Side-chain swaps in a nanobody against a phosphotransferase IIA component

The target was the bacterial lichenan-specific phosphotransferase enzyme IIA component.

Target sequence: MSPEQIVFTIISHAGNARSYCFEALKHARNGDFDKAKNCISKAGEEIIEAHHVQTELIQKEVQGEKQEISLLLIHAQDHLMNAMLAKDLVEEMIGLYQIVFKGGRIGE

Starting nanobody, numbered sequentially along the chain: QLQLVESGGGLVQAGGSMRLSCAASGSIVGNNMGWHRQAPGKQRELVAAIFPTEILYDDSVKGRFTISRDNTKNTVYLQMNSLKVEDTAVYYCARPSSSRDEPFYWGQGTQVTVSS

Folding the sequences together gives this model.
């Protein structure tokens, strides 16, 4: 893959993960926790795919191939980090919705 | 199954304009699309990509090409202005795949030929 294709791949998978996180919230808000959990699992899979592209770059660098760091590649990493944070936050929010659907207030 | 169908290619004179369309079928999360092109004897290269949050262009097409999306039609467009002979290629739309062996889903391609 060219550097531009690497950036496209990372941002795309990170974007998919973010989308699955928001779909998970929609399902949790409606009480469908099985679908919410499935969406979170799919978000994790997308994050793994983005990370594999990054791992291939690291392996080439360890083998002595010089990798050029660009602002676009750094930007792609920001998308991946944001998707990882979104997944963590949404997992916590799903937990809050589960408490709400038991008819309780948080801490009650 | 995901299907990507390109249309709009053809013959155009240098300096002219052309709009390519990529229609996607199937339900897939995210609206991430990239236009790639392959000139004779060259590798396939990314031309433009559209994401929910931003747009990216290859330097060779900045200011001449515009990528856009119509979410109601699940279609991505590539408006190509000020075309050059060097833009002659088969143009493909692509979406990322979860397969490490085949990282993209590709359309069939549409030929763009720019004559002097």
């Amino acid at each position: 893959m060219s550097p531009e294709q690497i950036v496209f791949t990372i941002i795309s998978h990170a974007g998919n993960a973010r989308s699955y996180c928001f779909e998970a919230l929609k399902h949790a808000r409606n009480g469908d926790f099985d679908k919410a959990k499935n969406c979170i699992s799919k978000a994790g899979e997308e994050i793994i795919e983005a990370h594999h592209v990054q791992t291939e770059l690291i392996q080439k660098e360890v083998q002595g191939e010089k990798q050029e760091i660009s602002l676009l590649l750094i930007h792609a990493q920001d998308h991946l980090m944001n998707a990882m944070l979104a997944k963590d936050l949404v997992e916590e929010m799903i937990g809050l919705y589960q408490i709400v659907f038991k008819g309780g207030r948080i801490g009650e | 199954q995901l299907q990507l169908v390109e249309s709009g290619g053809g013959l155009v004179q240098a300096g002219g304009s052309m709009r390519l369309s990529c229609a996607a079928s199937g339900s897939i999360v995210g609206n991430n699309m990239g236009w790639h092109r392959q000139a004779p004897g060259k590798q396939r290269e990314l031309v433009a990509a559209i994401f929910p949050t931003e747009i990216l262009y290859d330097d060779s097409v900045k200011g001449r090409f515009t990528i856009s999306r119509d979410n109601t039609k699940n279609t991505v467009y590539l408006q190509m202005n000020s075309l050059k002979v060097e833009d002659t290629a088969v143009y493909y739309c692509a979406r990322p795949s979860s397969s490490r062996d085949e990282p993209f889903y590709w359309g069939q391609g549409t030929q763009v030929t720019v004559s002097s």

All structures and binding outcomes here are predictions, with no measured affinities behind them.

The first mutant, A49R in CDR2, was predicted to bind far more weakly than the starting nanobody, which served as the template. Ala49 had rested its methyl group against Phe8, on a helix of the target, and with arginine there the complex could not be modelled reliably. A long, charged side chain probably had neither room nor a suitable partner beside that aromatic ring.

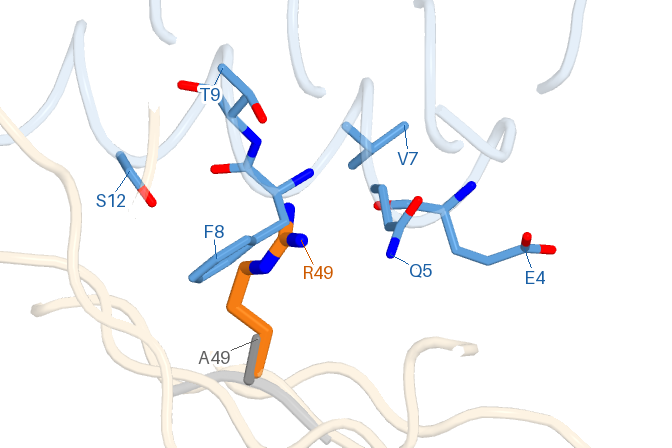
A49R laid onto the template's pose near target Glu4, Gln5, Val7, Phe8, Thr9 and Ser12, with the old side chain gray, the new one orange and target residues blue. Here and below, any dashes link polar atoms that lie close in one sampled model; some don't hold up in repeat predictions, and the text doesn't count them.

With P96L in CDR3, predicted binding was also much weaker. The binder's Pro96 had lain against target Phe8, Ser12 and His13, whereas the leucine mutant found no convincing placement. Proline offers a compact nonpolar surface and restrains the backbone, and the swap may have cost both the close fit and the shape of the loop.

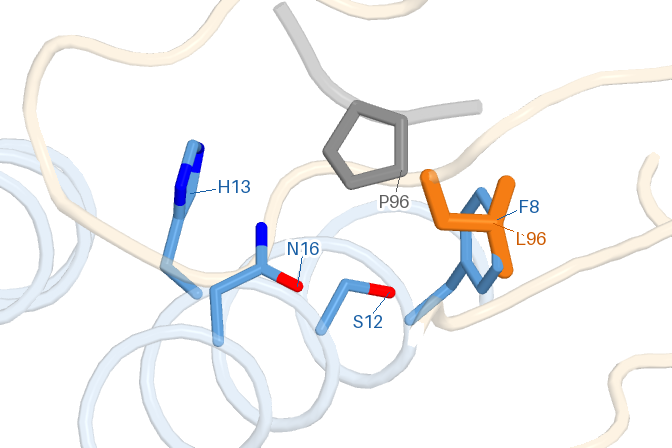
P96L superimposed on the template's pose, with target Phe8, Ser12, His13 and Asn16.

V29I, in CDR1, was predicted to bind about as tightly as the template. Valine had touched target Asn16 and Tyr20, and isoleucine, one carbon larger, kept those contacts while reaching Ser19 as well. The added surface brought no clear benefit, so the template stayed as it was.

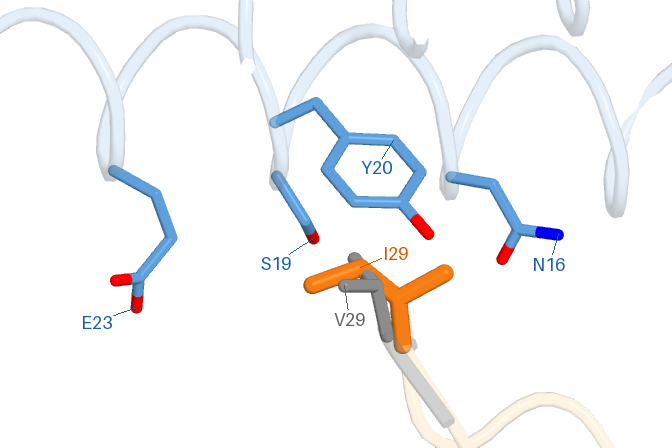
V29I beside target Asn16, Ser19, Tyr20 and Glu23.

The A94V mutant, altered at the base of CDR3, was predicted to bind far more weakly. The binder's Ala94 had only grazed target Phe8, which might suggest a gap worth filling, yet valine left the binding mode uncertain. The space was probably too tight for a side chain that branches so close to the backbone.

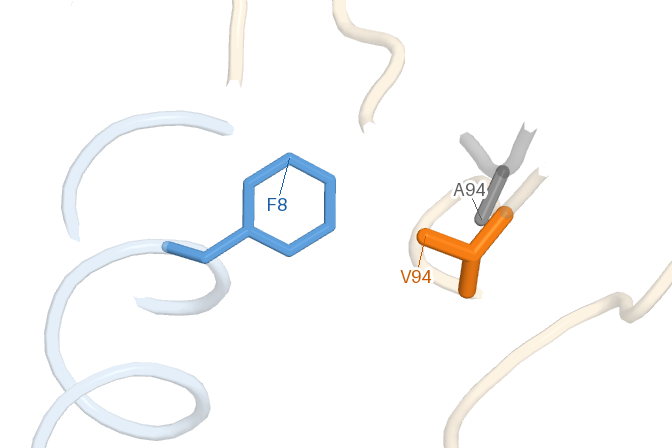
A94V next to target Phe8.

Combining A94E and F104H, both in CDR3, gave a mutant predicted to bind much more weakly. In the template, Ala94 lay at the edge of target Phe8 and Phe104 leaned on target Met1, Gln5 and Phe8; the mutant gave no dependable model of the complex. Both swaps brought polar groups toward the same hydrophobic ring, a plausible cost, although their effects could not be separated.

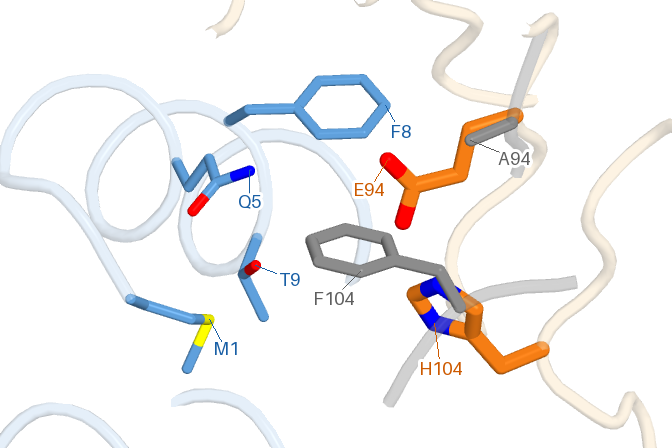
F104H and A94E laid onto the template's pose, with target Met1, Gln5, Phe8 and Thr9.

For V29Y in CDR1, the prediction was far weaker binding. Valine had fitted against target Asn16 and Tyr20, but with tyrosine the nanobody could not be placed with any confidence. Since isoleucine had been tolerated, this site seemed to accept a modest aliphatic group more readily than a long, rigid ring.

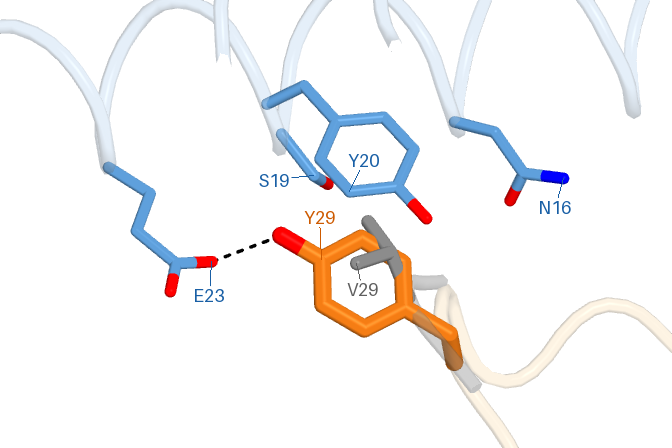
V29Y near target Asn16, Ser19, Tyr20 and Glu23.

E54W in CDR2 left predicted binding essentially unchanged. The glutamate had hydrogen-bonded to target His75 and His79 and lain against His75. Tryptophan instead settled on target Gly15 and Arg18, with hydrogen bonds to the Gly15 backbone and to Ser19, and the whole nanobody shifted. Binder Asn32 and Gln43 gained hydrogen bonds to target Ser12 and Glu68, respectively, and binder Phe51 reached Gly15. In exchange, binder Val29 left Asn16 and Tyr20, and Asn32 lost its packing against Ser12. The gains and losses apparently cancelled, and the swap was not kept.

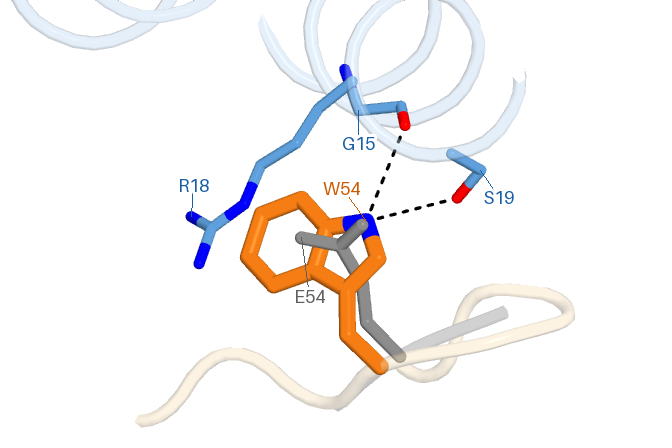
E54W with the old binder laid onto the new pose, beside target Gly15, Arg18 and Ser19.

The S98L mutant, changed in CDR3, was predicted to bind more tightly. Serine had scarcely reached target Glu49, while leucine lay across Glu45, Glu46 and Glu49 on a helical stretch of the target. An acidic patch may look like an odd home for leucine, but each glutamate carries its charge on a nonpolar stalk. Leucine probably covered those methylene groups while leaving the carboxylates in water. This mutant became the template.

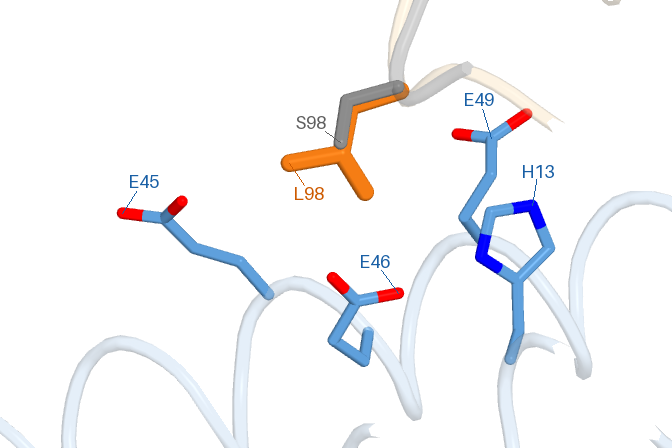
S98L with target His13, Glu45, Glu46 and Glu49.

On that template, P96A in CDR3 was predicted to bind far more weakly. The proline had been in contact with target Phe8, Thr9, Ser12 and His13, and alanine yielded no trustworthy arrangement of the two proteins. With both a larger and a smaller replacement faring poorly, crowding alone was an unlikely explanation. The ring itself, through its shape or its hold on the backbone, appeared to matter.

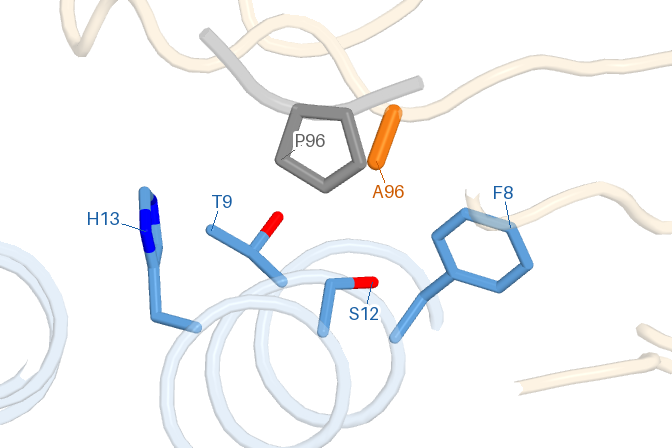
P96A against target Phe8, Thr9, Ser12 and His13.

Swapping in threonine with I55T, in CDR2, made no appreciable difference to predicted binding. Neither side chain kept a consistent contact with the target, which probably explains the tolerance. Elsewhere, binder Val29 picked up a contact with target Ser19, but the template retained Ile55.

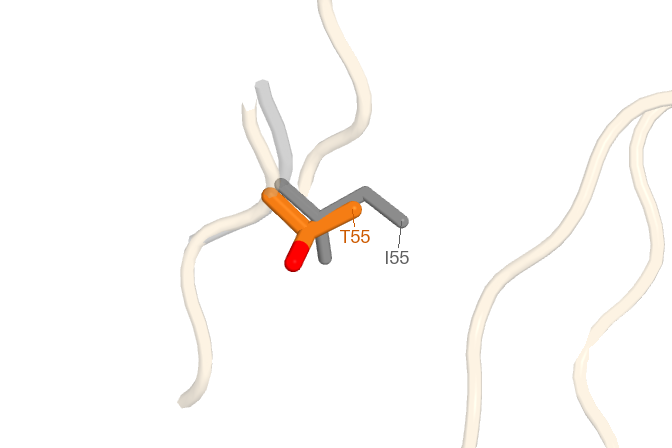
I55T, with no target residue close enough to be drawn.

V29I in CDR1 and S99N in CDR3, made together, were predicted to bind more tightly than the template. As before, isoleucine added target Ser19 to the contacts that valine made with Asn16 and Tyr20. Binder residue 99 had no lasting contact with the target as either serine or asparagine. V29I alone had been neutral on the earlier template and S99N was never tried alone, so neither could take the credit, and the contacts did not explain the gain. Both swaps were carried forward with S98L.

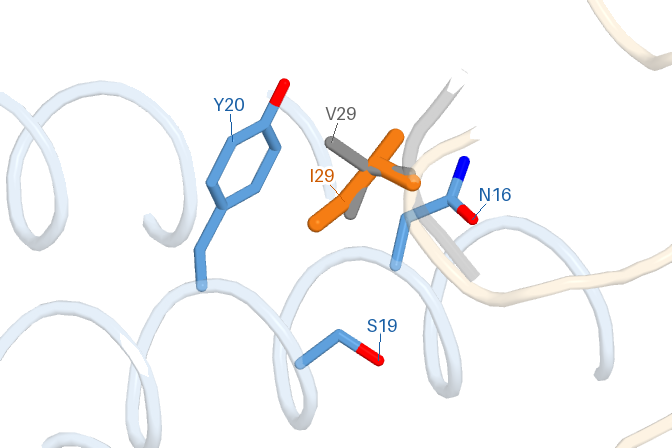
V29I alongside target Asn16, Ser19 and Tyr20.

The CDR3 swap F104I produced a mutant predicted to bind much more weakly. Isoleucine still touched target Met1, Gln5 and Phe8, just as phenylalanine had, but the surroundings changed. Binder Leu46 and Pro96 came away from Phe8, and binder His36 no longer lay against Gln5, although Ala94 of the nanobody now pressed on Phe8. The broad, flat ring of Phe104 may have held this cluster together in a way that a branched aliphatic group could not.

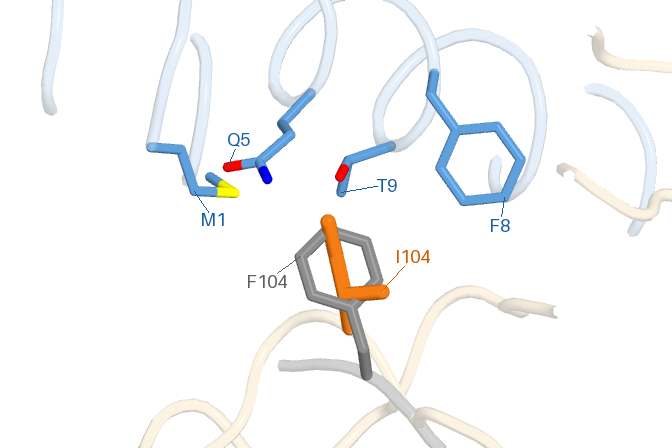
F104I with target Met1, Gln5, Phe8 and Thr9.

Pairing G34I in CDR1 with L56K in CDR2 weakened predicted binding greatly. Gly34 had been just within reach of target Phe8, and Leu56 had brushed target Val7, Ile11 and Leu72. The mutant had no well-defined position on the target. Isoleucine could have crowded Phe8, or lysine could have put a charge beside a nonpolar patch, and this pair did not distinguish between the two.

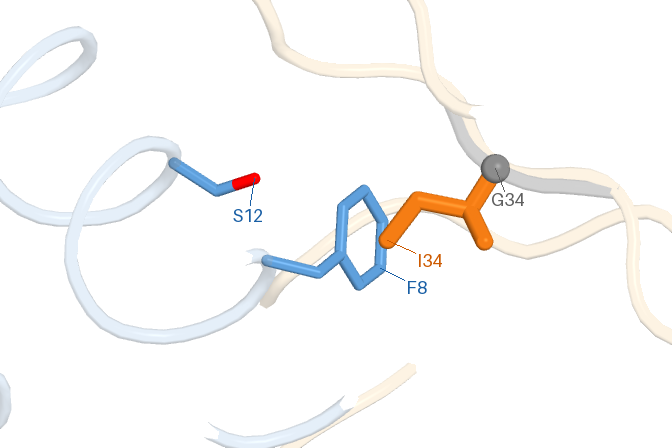
G34I laid onto the template's pose, near target Phe8 and Ser12.

G34L, made alone, was predicted to bind far more weakly too. Where glycine had made glancing contact with target Phe8, leucine left no reliable complex to inspect. Here the loss could be assigned to binder position 34. The absence of a side chain probably left room for the target's ring, although glycine may also have suited the local backbone.

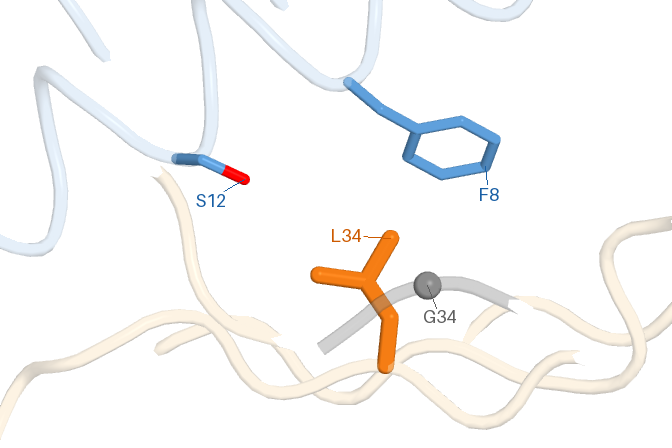
G34L beside target Phe8 and Ser12.

A mutant carrying G34V in CDR1 and R100L in CDR3 was predicted to bind much more weakly. In the template, Gly34 bordered target Phe8, while Arg100 ran along target Glu49 and His52 and formed a salt bridge with Glu49. No credible pose emerged after the swaps. Given the G34L result, added bulk at position 34 might have been enough, so the cost of removing the salt bridge remained unknown.

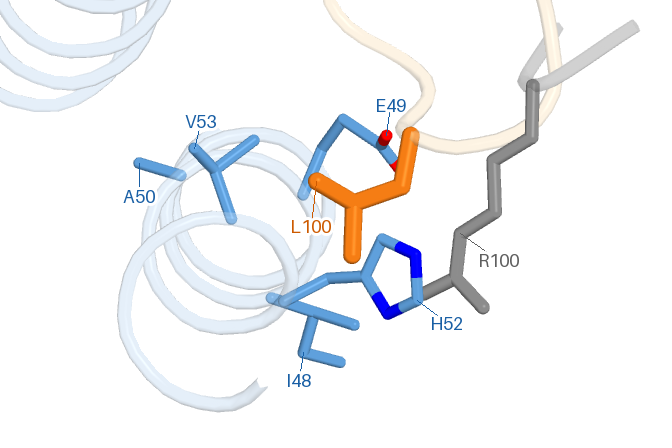
R100L superimposed on the template's pose, with target Ile48, Glu49, Ala50, His52 and Val53.

Far weaker binding was predicted for F51N in CDR2. The binder's Phe51 had covered target Phe8, Ile11 and Ser12, neighbours on one face of the helix, and the asparagine mutant could not be positioned with confidence. A short polar amide was presumably a poor substitute for an aromatic ring on this largely nonpolar surface.

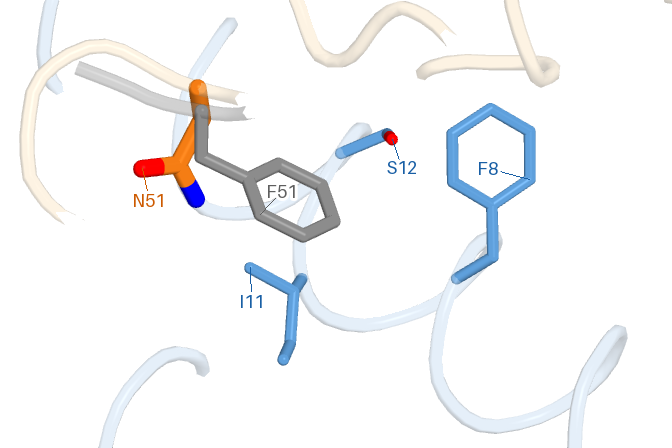
F51N laid onto the template's pose, against target Phe8, Ile11 and Ser12.

With T53D in CDR2, the nanobody was predicted to bind more tightly. Threonine had made marginal contact with target His79, and aspartate made similarly slight contact with target Arg18. Farther off, the binder's framework His36 gained a hydrogen bond to target Gln5 and lost its contact with Phe8. A negative charge near Arg18 may have helped, but no salt bridge was modelled, so that explanation was tentative. The swap was kept.

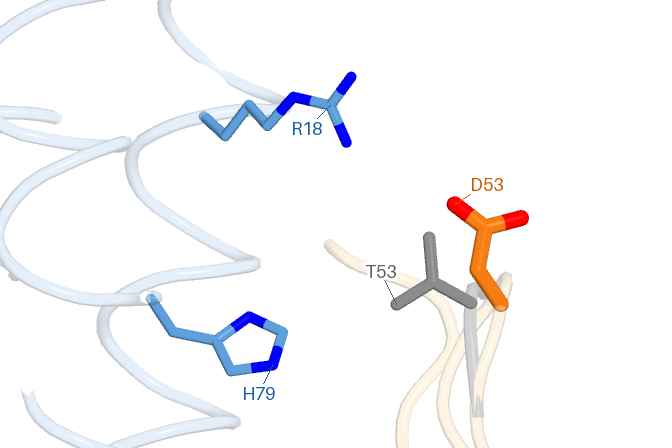
T53D with target Arg18 and His79.

That mutant was the best of the series. It combined V29I, T53D, S98L and S99N, had a confidently modelled interface, and was predicted to bind far more tightly than the starting nanobody.

Final sequence: QLQLVESGGGLVQAGGSMRLSCAASGSIIGNNMGWHRQAPGKQRELVAAIFPDEILYDDSVKGRFTISRDNTKNTVYLQMNSLKVEDTAVYYCARPSLNRDEPFYWGQGTQVTVSS

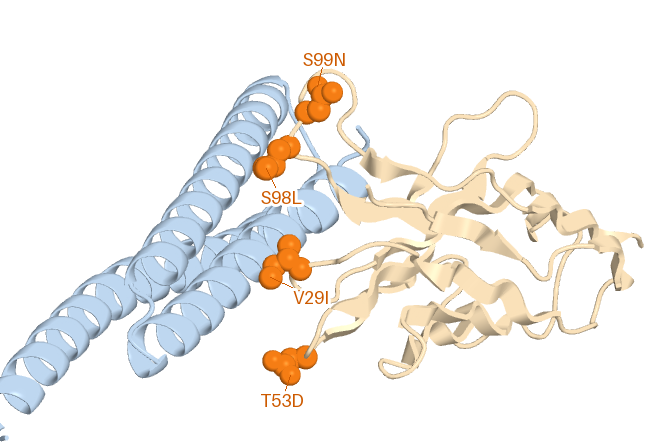
The whole final complex, with the target pale blue, the binder pale orange and the side chains that differ from the start as orange spheres.

Taken together, the predictions favored a binder that fitted closely around target Phe8 and the helix face running on through Ser12 and His13. In the nanobody, that meant aromatic rings at 51 and 104, proline at 96, and very small residues at Gly34, Ala49 and Ala94, with framework Leu46 completing the nonpolar surround. Hydrogen bonds bordered this core in the final model, from binder Asn32 to target Ser12 and Asn16, from binder His36 and the Arg44 backbone to target Gln5, and from the binder's Ser97 backbone to target His13. Those residues, like Leu46, were never swapped.

The room for improvement lay toward the rim. There the predictions favored leucine at binder position 98 against target Glu45, Glu46 and Glu49, aspartate at 53 near target Arg18, and Ile29 together with Asn99. Binder Arg100 paired with target Glu49, though its worth was not isolated. Position 54 accepted glutamate or tryptophan, with different poses, and position 55 accepted isoleucine or threonine. The changes to avoid, on these predictions, were added bulk at binder positions 34, 49 or 94, a large aromatic residue at 29, replacement of Pro96, and loss of the ring at 51 or 104.